# Minibinder variants against a Sphingobium DUF11 domain-containing protein

The target was a DUF11 domain-containing protein from Sphingobium, possibly a single domain of it.

Target sequence: MRIPALAIFTALLPATAQAQPVQWQAQSYVERTVTDVNGNQRRIIKAADRLEPGDRLIFIVRYRNSGSQPVNHFALTNAVSRHVSIDPTVPGMEVSVDGGRSWGTIDRLNVPSGLGGTRPAMAEDVTHVRWLVRAPLRPGDMGQISYRATVR

Starting binder sequence: MERKVEFELDISGDGKTVKGRIRAKERPEIRIEFKVKNVNDEEVERIVFRFFDLVEELEKLLQ

Folding the sequences together gives this model.
Amino acid sequence: MRIPALAIFTALLPATAQAQPVQWQAQSYVERTVTDVNGNQRRIIKAADRLEPGDRLIFIVRYRNSGSQPVNHFALTNAVSRHVSIDPTVPGMEVSVDGGRSWGTIDRLNVPSGLGGTRPAMAEDVTHVRWLVRAPLRPGDMGQISYRATVR
Amino acid sequence: MERKVEFELDISGDGKTVKGRIRAKERPEIRIEFKVKNVNDEEVERIVFRFFDLVEELEKLLQ
Repeated sequence: MRIPALAIFTALLPATAQAQPVQWQAQSYVERTVTDVNGNQRRIIKAADRLEPGDRLIFIVRYRNSGSQPVNHFALTNAVSRHVSIDPTVPGMEVSVDGGRSWGTIDRLNVPSGLGGTRPAMAEDVTHVRWLVRAPLRPGDMGQISYRATVR
Repeated sequence: MERKVEFELDISGDGKTVKGRIRAKERPEIRIEFKVKNVNDEEVERIVFRFFDLVEELEKLLQ
């Protein structure tokens, strides 16, 4: 199955609902490991097009305070495409497995099982990711966050 | 949505050599190529992020 890169990305929303001066955008790239003629592995990173199951994706979210006041404590939240499995081990990232109702590190989350109980959550269960940015962001300051996923 | 640049970042298997290429599709005289040797993991990470910053900035300029 081929998935265009735009089909995987959804809009990020800040935690504050005010006219928010923090602007952001996200881009995705694909990383593939190739073996050269000498048997050495190389990591090749390029545009995320014509995605195939097993492809490793790098998402880079860039944000900037385009306003005139410092911004303290905000969240960047993104829905996870059903076509990808998020690598949940990124520092500072929380995940949700229930549509954004509860959040945490994946090792603390559970999902319903087929036998009426629960089981530990896995990467495939993640429906949303978020980052809580706690450092003050002065006017004109920028930051970036990256996370990885694998195409299913 | 069609990109205006082609690009590739190539990291050697030992993680110590990074090569990058960027080329404008319709103006191939606009291109950047580099090779950096003897870098450590932290330096590679910085190169990766700066490379993509450059790629995206060129996309904006060529719009």

All structures and binding effects described here were inferred by computation, and none was measured.

1. The starting design served as the first reference, the running best against which a variant was compared. F52W replaced Phe52 of the binder's helix, which lay against target Tyr29, Ile45 and Ile60. In this variant, the predicted interaction with the target was greatly weakened. Trp52 reached the same residues, but binder Phe49 left target Ser146, and binder Glu56 lost its hydrogen bond to target Tyr29. The larger ring probably disturbed the seating of the helix.

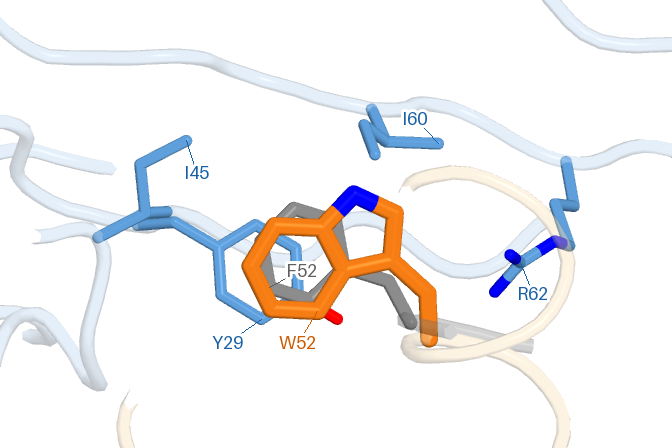
F52W, with the old side chain in gray, the new one in orange, and target Tyr29, Ile45, Ile60 and Arg62 in blue. Only one of the repeated predictions is pictured each time, with dashes for its possible hydrogen bonds; only those that persist from model to model count as bonds in the text.

2. E56S shortened binder Glu56, one helical turn along, which rested on target Gln27 and hydrogen-bonded to target Tyr29. Predicted affinity for E56S was compromised. Ser56 formed a hydrogen bond with Gln27, and binder Arg3 settled against target Ala47, but the link to Tyr29 was gone. Serine was presumably too short to do the glutamate's job.

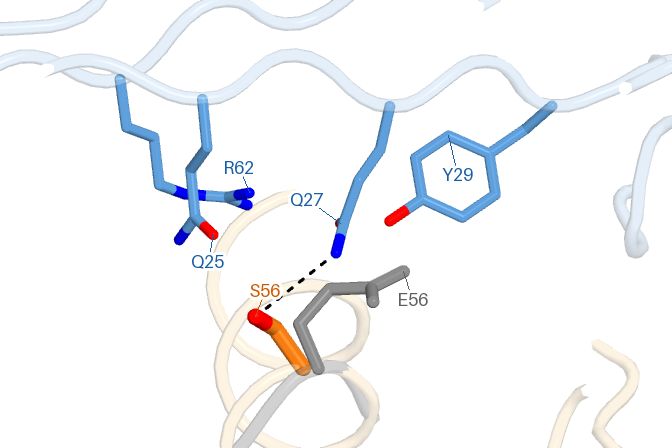
E56S beside target Gln25, Gln27, Tyr29 and Arg62.

3. F52Y added a hydroxyl to binder Phe52, the ring covering target Tyr29, Ile45 and Ile60. The edit was predicted to render the binder far less potent at binding the target. The variant could not be placed reliably, so there were no new contacts to interpret. One possibility is that this largely nonpolar patch offered the hydroxyl nothing in return for shedding its water.

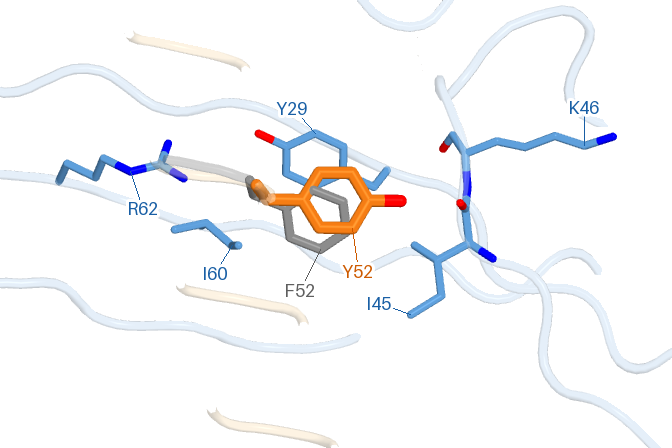
F52Y laid onto the reference pose, with target Tyr29, Ile45, Lys46, Ile60 and Arg62.

4. F49Y+F52Y+E56S combined the previous two edits with one at binder Phe49, which sat on target Ile60 and Ser146. After these edits, the binder was expected to bind much more loosely. Tyr52 lay on target Tyr29, Ile45 and Ile60, with its backbone hydrogen-bonded to target Arg62, and binder Arg3 again met target Ala47. However, Tyr49 only grazed target Gln144, and Ser56 scarcely reached target Gln25, Gln27 and Arg62. Since F52Y and E56S had each been unfavorable alone, the result said little about F49Y.

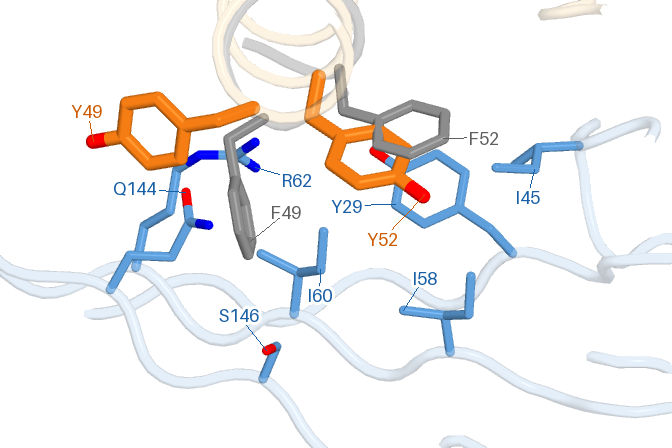
F52Y and F49Y among target Tyr29, Ile45, Ile58, Ile60, Arg62, Gln144 and Ser146.

5. E56G removed the side chain with which binder Glu56 reached target Gln27 and Tyr29. Its computed effect on binding was a probable impairment. Gly56 made no lasting contact with the target, and a new salt bridge between binder Glu45 and target Arg148 did not make up the difference. The missing contacts were the likely cause, perhaps compounded by glycine's tendency to loosen a helix.

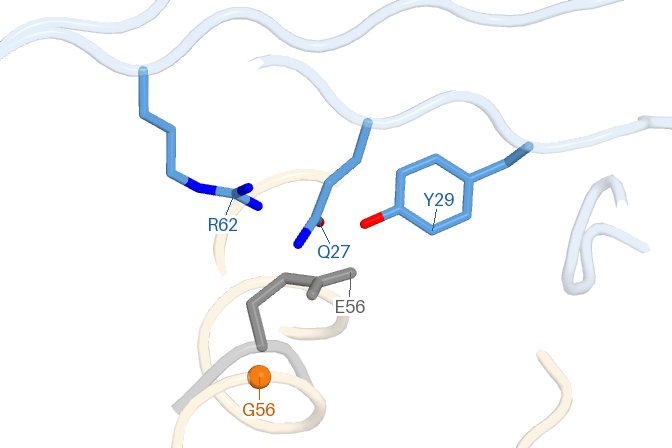
E56G with target Gln27, Tyr29 and Arg62.

6. E56I put a branched hydrocarbon where binder Glu56 met target Gln27 and Tyr29. In the E56I variant, the modelled interaction was severely weakened. No trustworthy pose emerged, so any explanation rested on chemistry alone. An isoleucine side chain cannot form hydrogen bonds, which probably made it a poor partner for this polar part of the target.

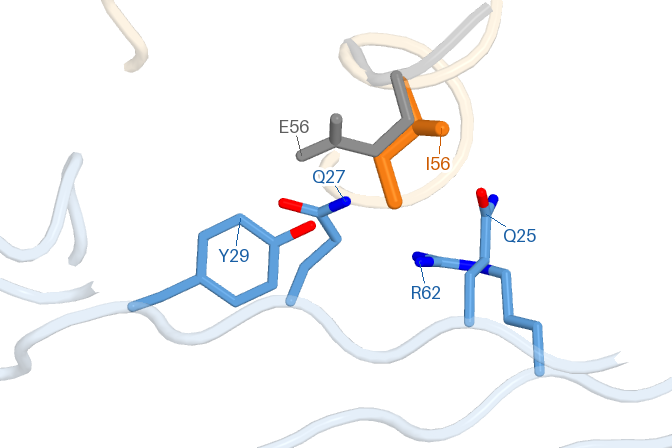
E56I superimposed on the reference pose, near target Gln25, Gln27, Tyr29 and Arg62.

7. F52M+D53W+E56H changed a stretch of the binder's helix where Phe52 covered target Tyr29, Ile45 and Ile60, Asp53 formed a salt bridge with target Arg62, and Glu56 met target Gln27 and Tyr29. Predicted affinity was essentially unaltered, and the reference stayed. Met52 covered the same patch and added a hydrogen bond from its backbone to Arg62. Trp53 lay against target Arg62 and Met142, while His56 touched Arg62 and hydrogen-bonded to target Gln25. The new contacts may have offset the lost ones, though the individual edits could not be weighed.

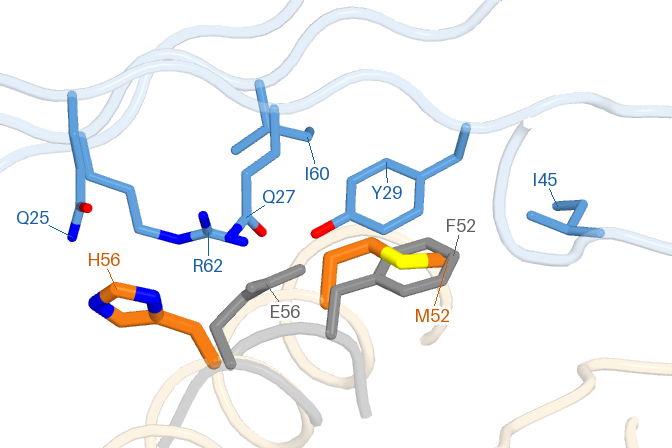
F52M and E56H with target Gln25, Gln27, Tyr29, Ile45, Ile60 and Arg62.

8. I11T altered the binder's first strand, where Ile11 leaned on target Arg43 and paired with it backbone to backbone. The edit left the binder neither more nor less potent in predicted binding, and was not kept. Thr11 retained these contacts and added a hydrogen bond to the Arg43 backbone. Binder Glu45 gained salt bridges to target Arg43 and Arg148, binder Phe52 reached target Ile58, and binder Lys19 was no longer near the like charge of target Arg42. Against that, binder Gly13 lost its backbone bond to target Gln41. The contacts did not explain why so much apparent gain came to nothing.

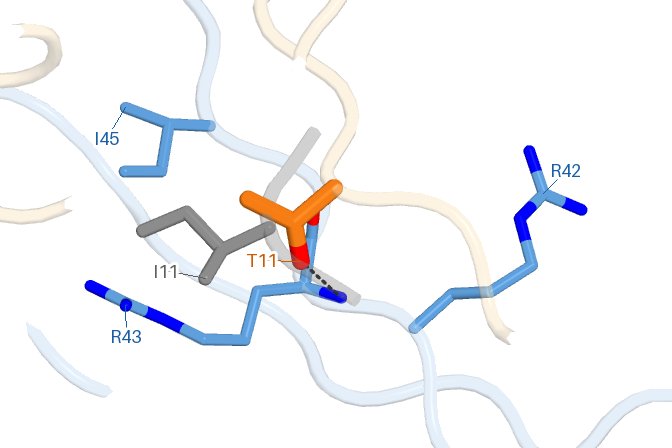
I11T next to target Arg42, Arg43 and Ile45.

9. G13P changed the loop following that strand, where binder Gly13 made a backbone hydrogen bond with target Gln41. After G13P, the binder was predicted to bind tighter, and this variant became the reference. Pro13 gave up the hydrogen bond but nestled against target Asn40, Gln41 and Arg42, while binder Phe52 picked up target Ile58. The added packing probably helped, and proline may also have stiffened the loop.

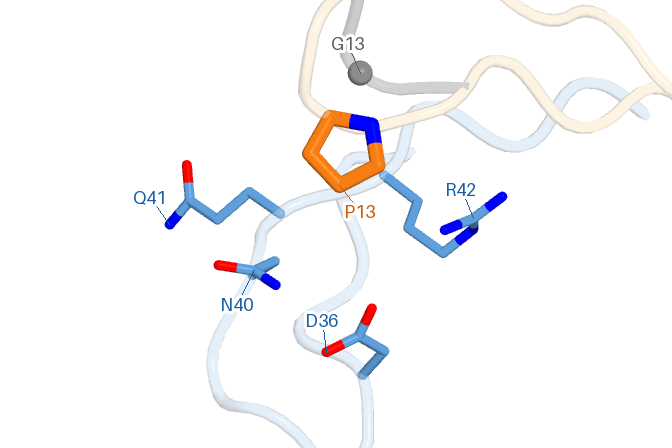
G13P beside target Asp36, Asn40, Gln41 and Arg42.

10. V48L+F49Y+F52L was made on the Pro13 reference. In the binder's helix, Val48 touched target Ile45, Phe49 touched target Ile60 and Ser146, and Phe52 covered target Tyr29, Ile45, Ile58 and Ile60. The computed effect was a probable improvement, and all three edits were carried into the new reference. Leu48 stayed on Ile45, Tyr49 kept the old ring's contacts and hydrogen-bonded to target Arg148, and Leu52 touched only Tyr29 and Ile60. Binder Ile11 also reached Ile45, and binder Glu45 paired with Arg148. Moving bulk from position 52 to 48 may have seated the helix better, but no edit could be credited alone.

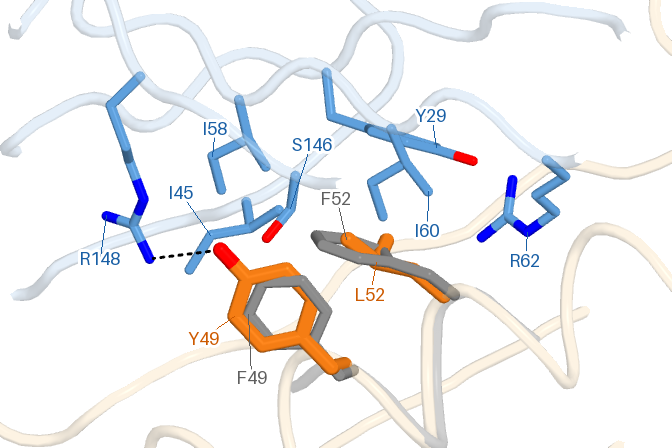
F49Y and F52L against target Tyr29, Ile45, Ile58, Ile60, Arg62, Ser146 and Arg148.

11. L52Y placed an aromatic ring where binder Leu52 rested on target Tyr29 and Ile60. In this variant, the predicted interaction was sharply weakened. Tyr52 extended to target Ile45 and Ile58 as well, but binder Ile11 came off Ile45 and binder Tyr49 lost its hydrogen bond to target Arg148. Tyrosine had now fared badly here in different backgrounds, suggesting that its length and polar tip did not fit the patch, however much of it the ring touched.

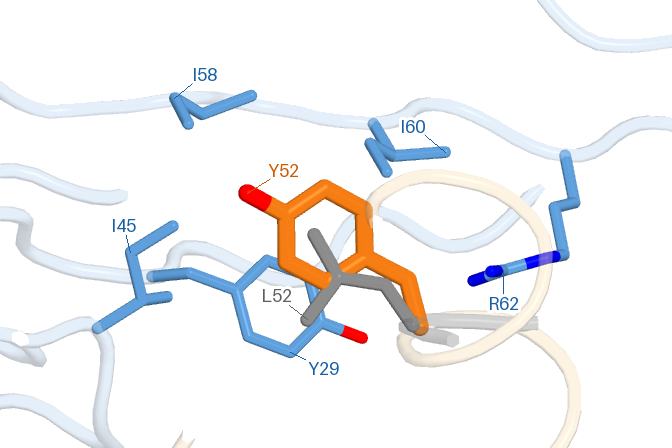
L52Y with target Tyr29, Ile45, Ile58, Ile60 and Arg62.

12. Y49F took the hydroxyl off binder Tyr49, which lay on target Ile60 and Ser146 and hydrogen-bonded to target Arg148. Computed affinity for Y49F was about the same, so the reference kept Tyr49. Phe49 held on to Ile60 and Ser146 and added target Ile58. The hydrogen bond therefore seemed dispensable, and the gain in variant 10 more likely came from V48L, F52L or both.

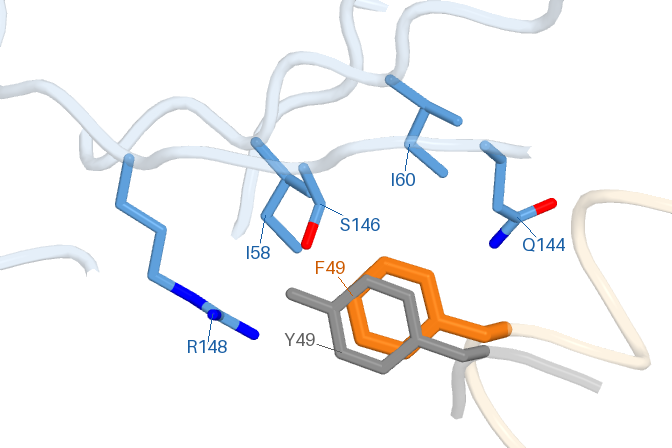
Y49F near target Ile58, Ile60, Gln144, Ser146 and Arg148.

13. E8K+L9A+K19N involved two binder strands. Glu8 lay against target Ile44, Leu9 met target Ile45 through both side chain and backbone, and Lys19, on the second strand, sat near the positive charge of target Arg42. Together the edits were predicted to make the binder much less potent at binding. Lys8 and Ala9 kept the same partners, and Asn19 had no persistent contact. Binder Phe7 shifted from target Lys46 and Ala47 to Ile45, binder Tyr49 lost its bond to target Arg148, and binder Arg3 gained hydrogen bonds to target Gln27 and Tyr29. Losing the leucine's bulk may have prompted this rearrangement, although L9A was not isolated.

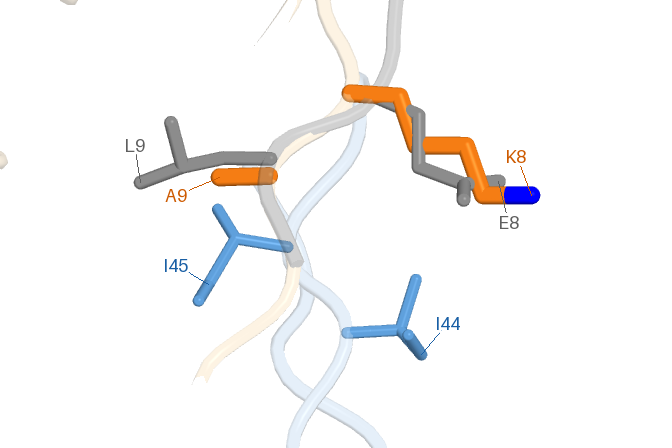
L9A and E8K alongside target Ile44 and Ile45.

14. E8L put a nonpolar side chain in place of binder Glu8, which lay against target Ile44. After E8L, the binder was expected to bind as before, and the reference stood. Leu8 rested on the same isoleucine, with no other change in contacts. The glutamate's methylene groups had perhaps already supplied what little packing this site rewarded.

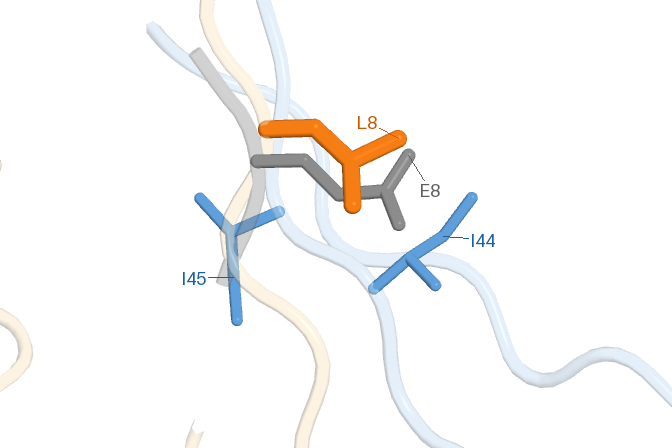
E8L with target Ile44 and Ile45.

15. E8A cut binder Glu8, the neighbor of target Ile44, down to a methyl group. For predicted binding this was a probable wash, and Glu8 stayed. Ala8 only brushed target Ile44 and Ile45. Together with E8L, this suggested that neither the negative charge nor the packing at position 8 contributed much.

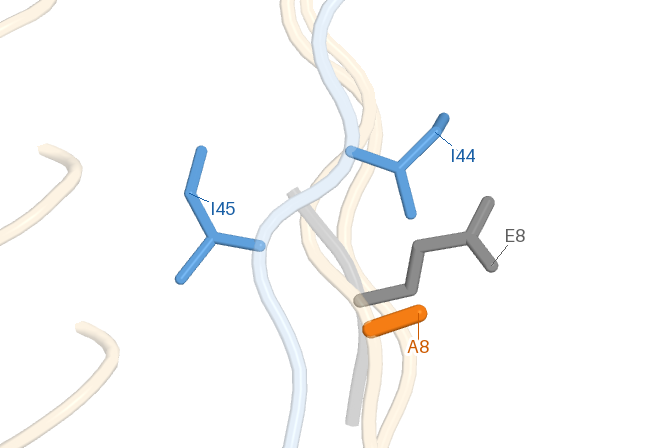
E8A beside target Ile44 and Ile45.

16. L9I moved the branch point of binder Leu9, which pressed on target Ile45 and paired with its backbone. In the L9I variant, the modelled interaction was preserved, and the reference was unchanged. Ile9 kept both kinds of contact, although binder Ile11 slipped off Ile45 and binder Tyr49 lost its bond to target Arg148. An equally large aliphatic side chain apparently sufficed. The same peripheral losses had occurred in variants 11 and 13, so they were unlikely to explain those outcomes by themselves.

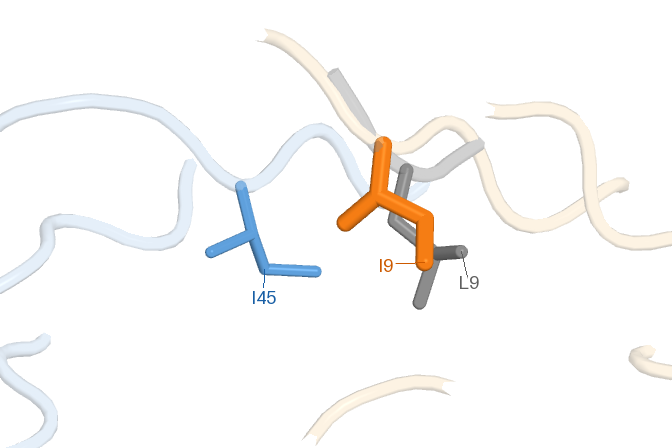
L9I against target Ile45.

17. F7T exchanged binder Phe7, on the first strand and in contact with target Tyr29, Lys46 and Ala47, for a small, strand-favoring residue. Predicted affinity for F7T was reduced. Thr7 made only glancing contact with target Ile45, Lys46 and Ala47. Binder Arg3 moved against Ala47 and hydrogen-bonded to target Gln27 and the backbone of target Ser28, but this apparently could not replace the broad surface of the ring.

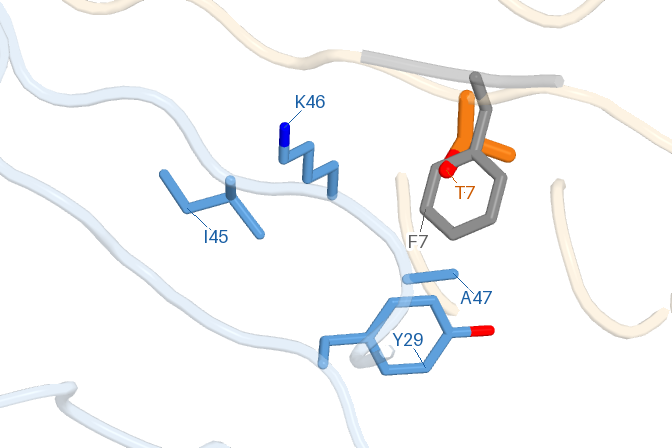
F7T among target Tyr29, Ile45, Lys46 and Ala47.

18. D10G removed the side chain of binder Asp10, which formed a salt bridge with target Arg42 and touched target Ile44. The edit rendered the binder neither more nor less potent in computed binding, and was not adopted. Gly10 hardly met target Arg42, Arg43 and Ile44, but binder Glu8 took over the salt bridge, and binder Lys19 no longer lay close to Arg42. That handover may have hidden the cost of losing the aspartate.

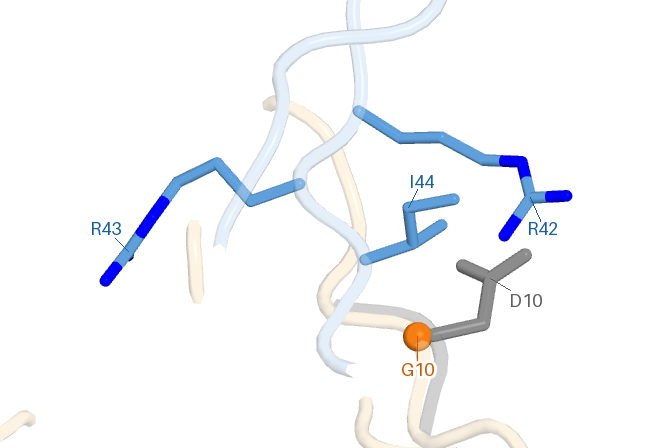
D10G with target Arg42, Arg43 and Ile44.

19. P13K put a flexible, charged residue in place of binder Pro13, which sat against target Asn40, Gln41 and Arg42. After P13K, the binder was predicted to bind much as before, and the reference kept its proline. Lys13 touched Asn40 and restored the backbone hydrogen bond with Gln41, while binder Asp10 gained packing against Arg42. Proline's rigidity thus seemed unnecessary. Contact with Asn40, shared by proline and lysine but not glycine, may have mattered more.

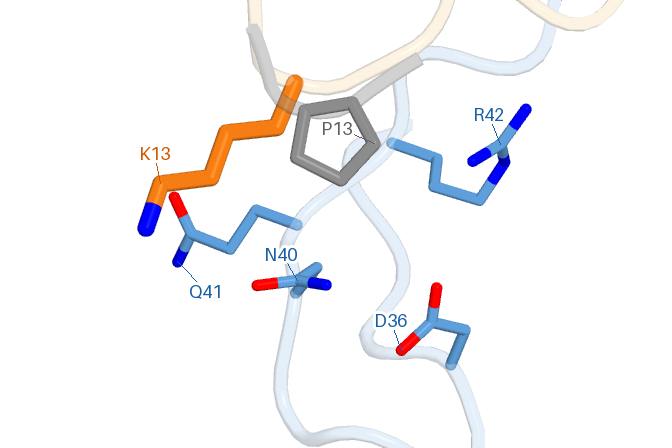
P13K near target Asp36, Asn40, Gln41 and Arg42.

The best design overall was variant 10, carrying G13P+V48L+F49Y+F52L. It was predicted to bind far better than the starting design, and its interface was modelled with confidence.

Final binder sequence: MERKVEFELDISPDGKTVKGRIRAKERPEIRIEFKVKNVNDEEVERILYRFLDLVEELEKLLQ

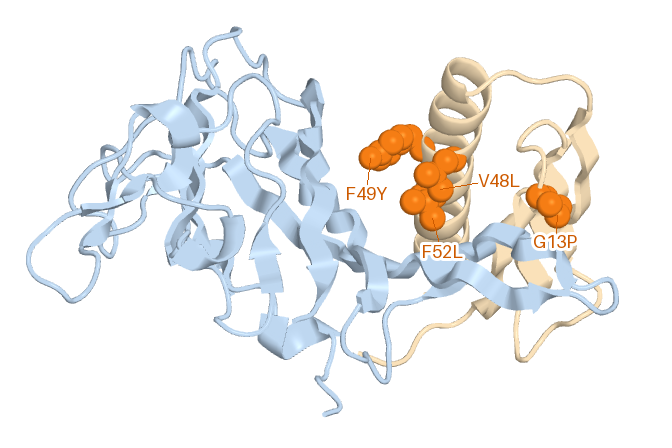
The whole final complex, with the target in pale blue, the binder in pale orange and the side chains that differ from the start as orange spheres.

The predictions favored a binder that paired a strand with the backbone of target Arg43 and Ile45 and laid a helix over target Tyr29, Ile45 and Ile60. Along the binder's strand and loop, they favored phenylalanine at 7, leucine or isoleucine at 9, and a residue at 13 able to reach target Asn40, such as proline or lysine. Positions 8, 10 and 11 tolerated the single edits tried, though an acidic partner for target Arg42 may be worth keeping. On the binder's helix, they favored leucines at 48 and 52 together, phenylalanine or tyrosine at 49, and a polar side chain with some reach at 56, such as glutamate. Methionine at 52, tryptophan at 53 and histidine at 56 were tolerated as a set. The choices to avoid, by these predictions, were tyrosine or tryptophan at 52, serine, glycine and especially isoleucine at 56, threonine at 7, and the combination E8K+L9A+K19N.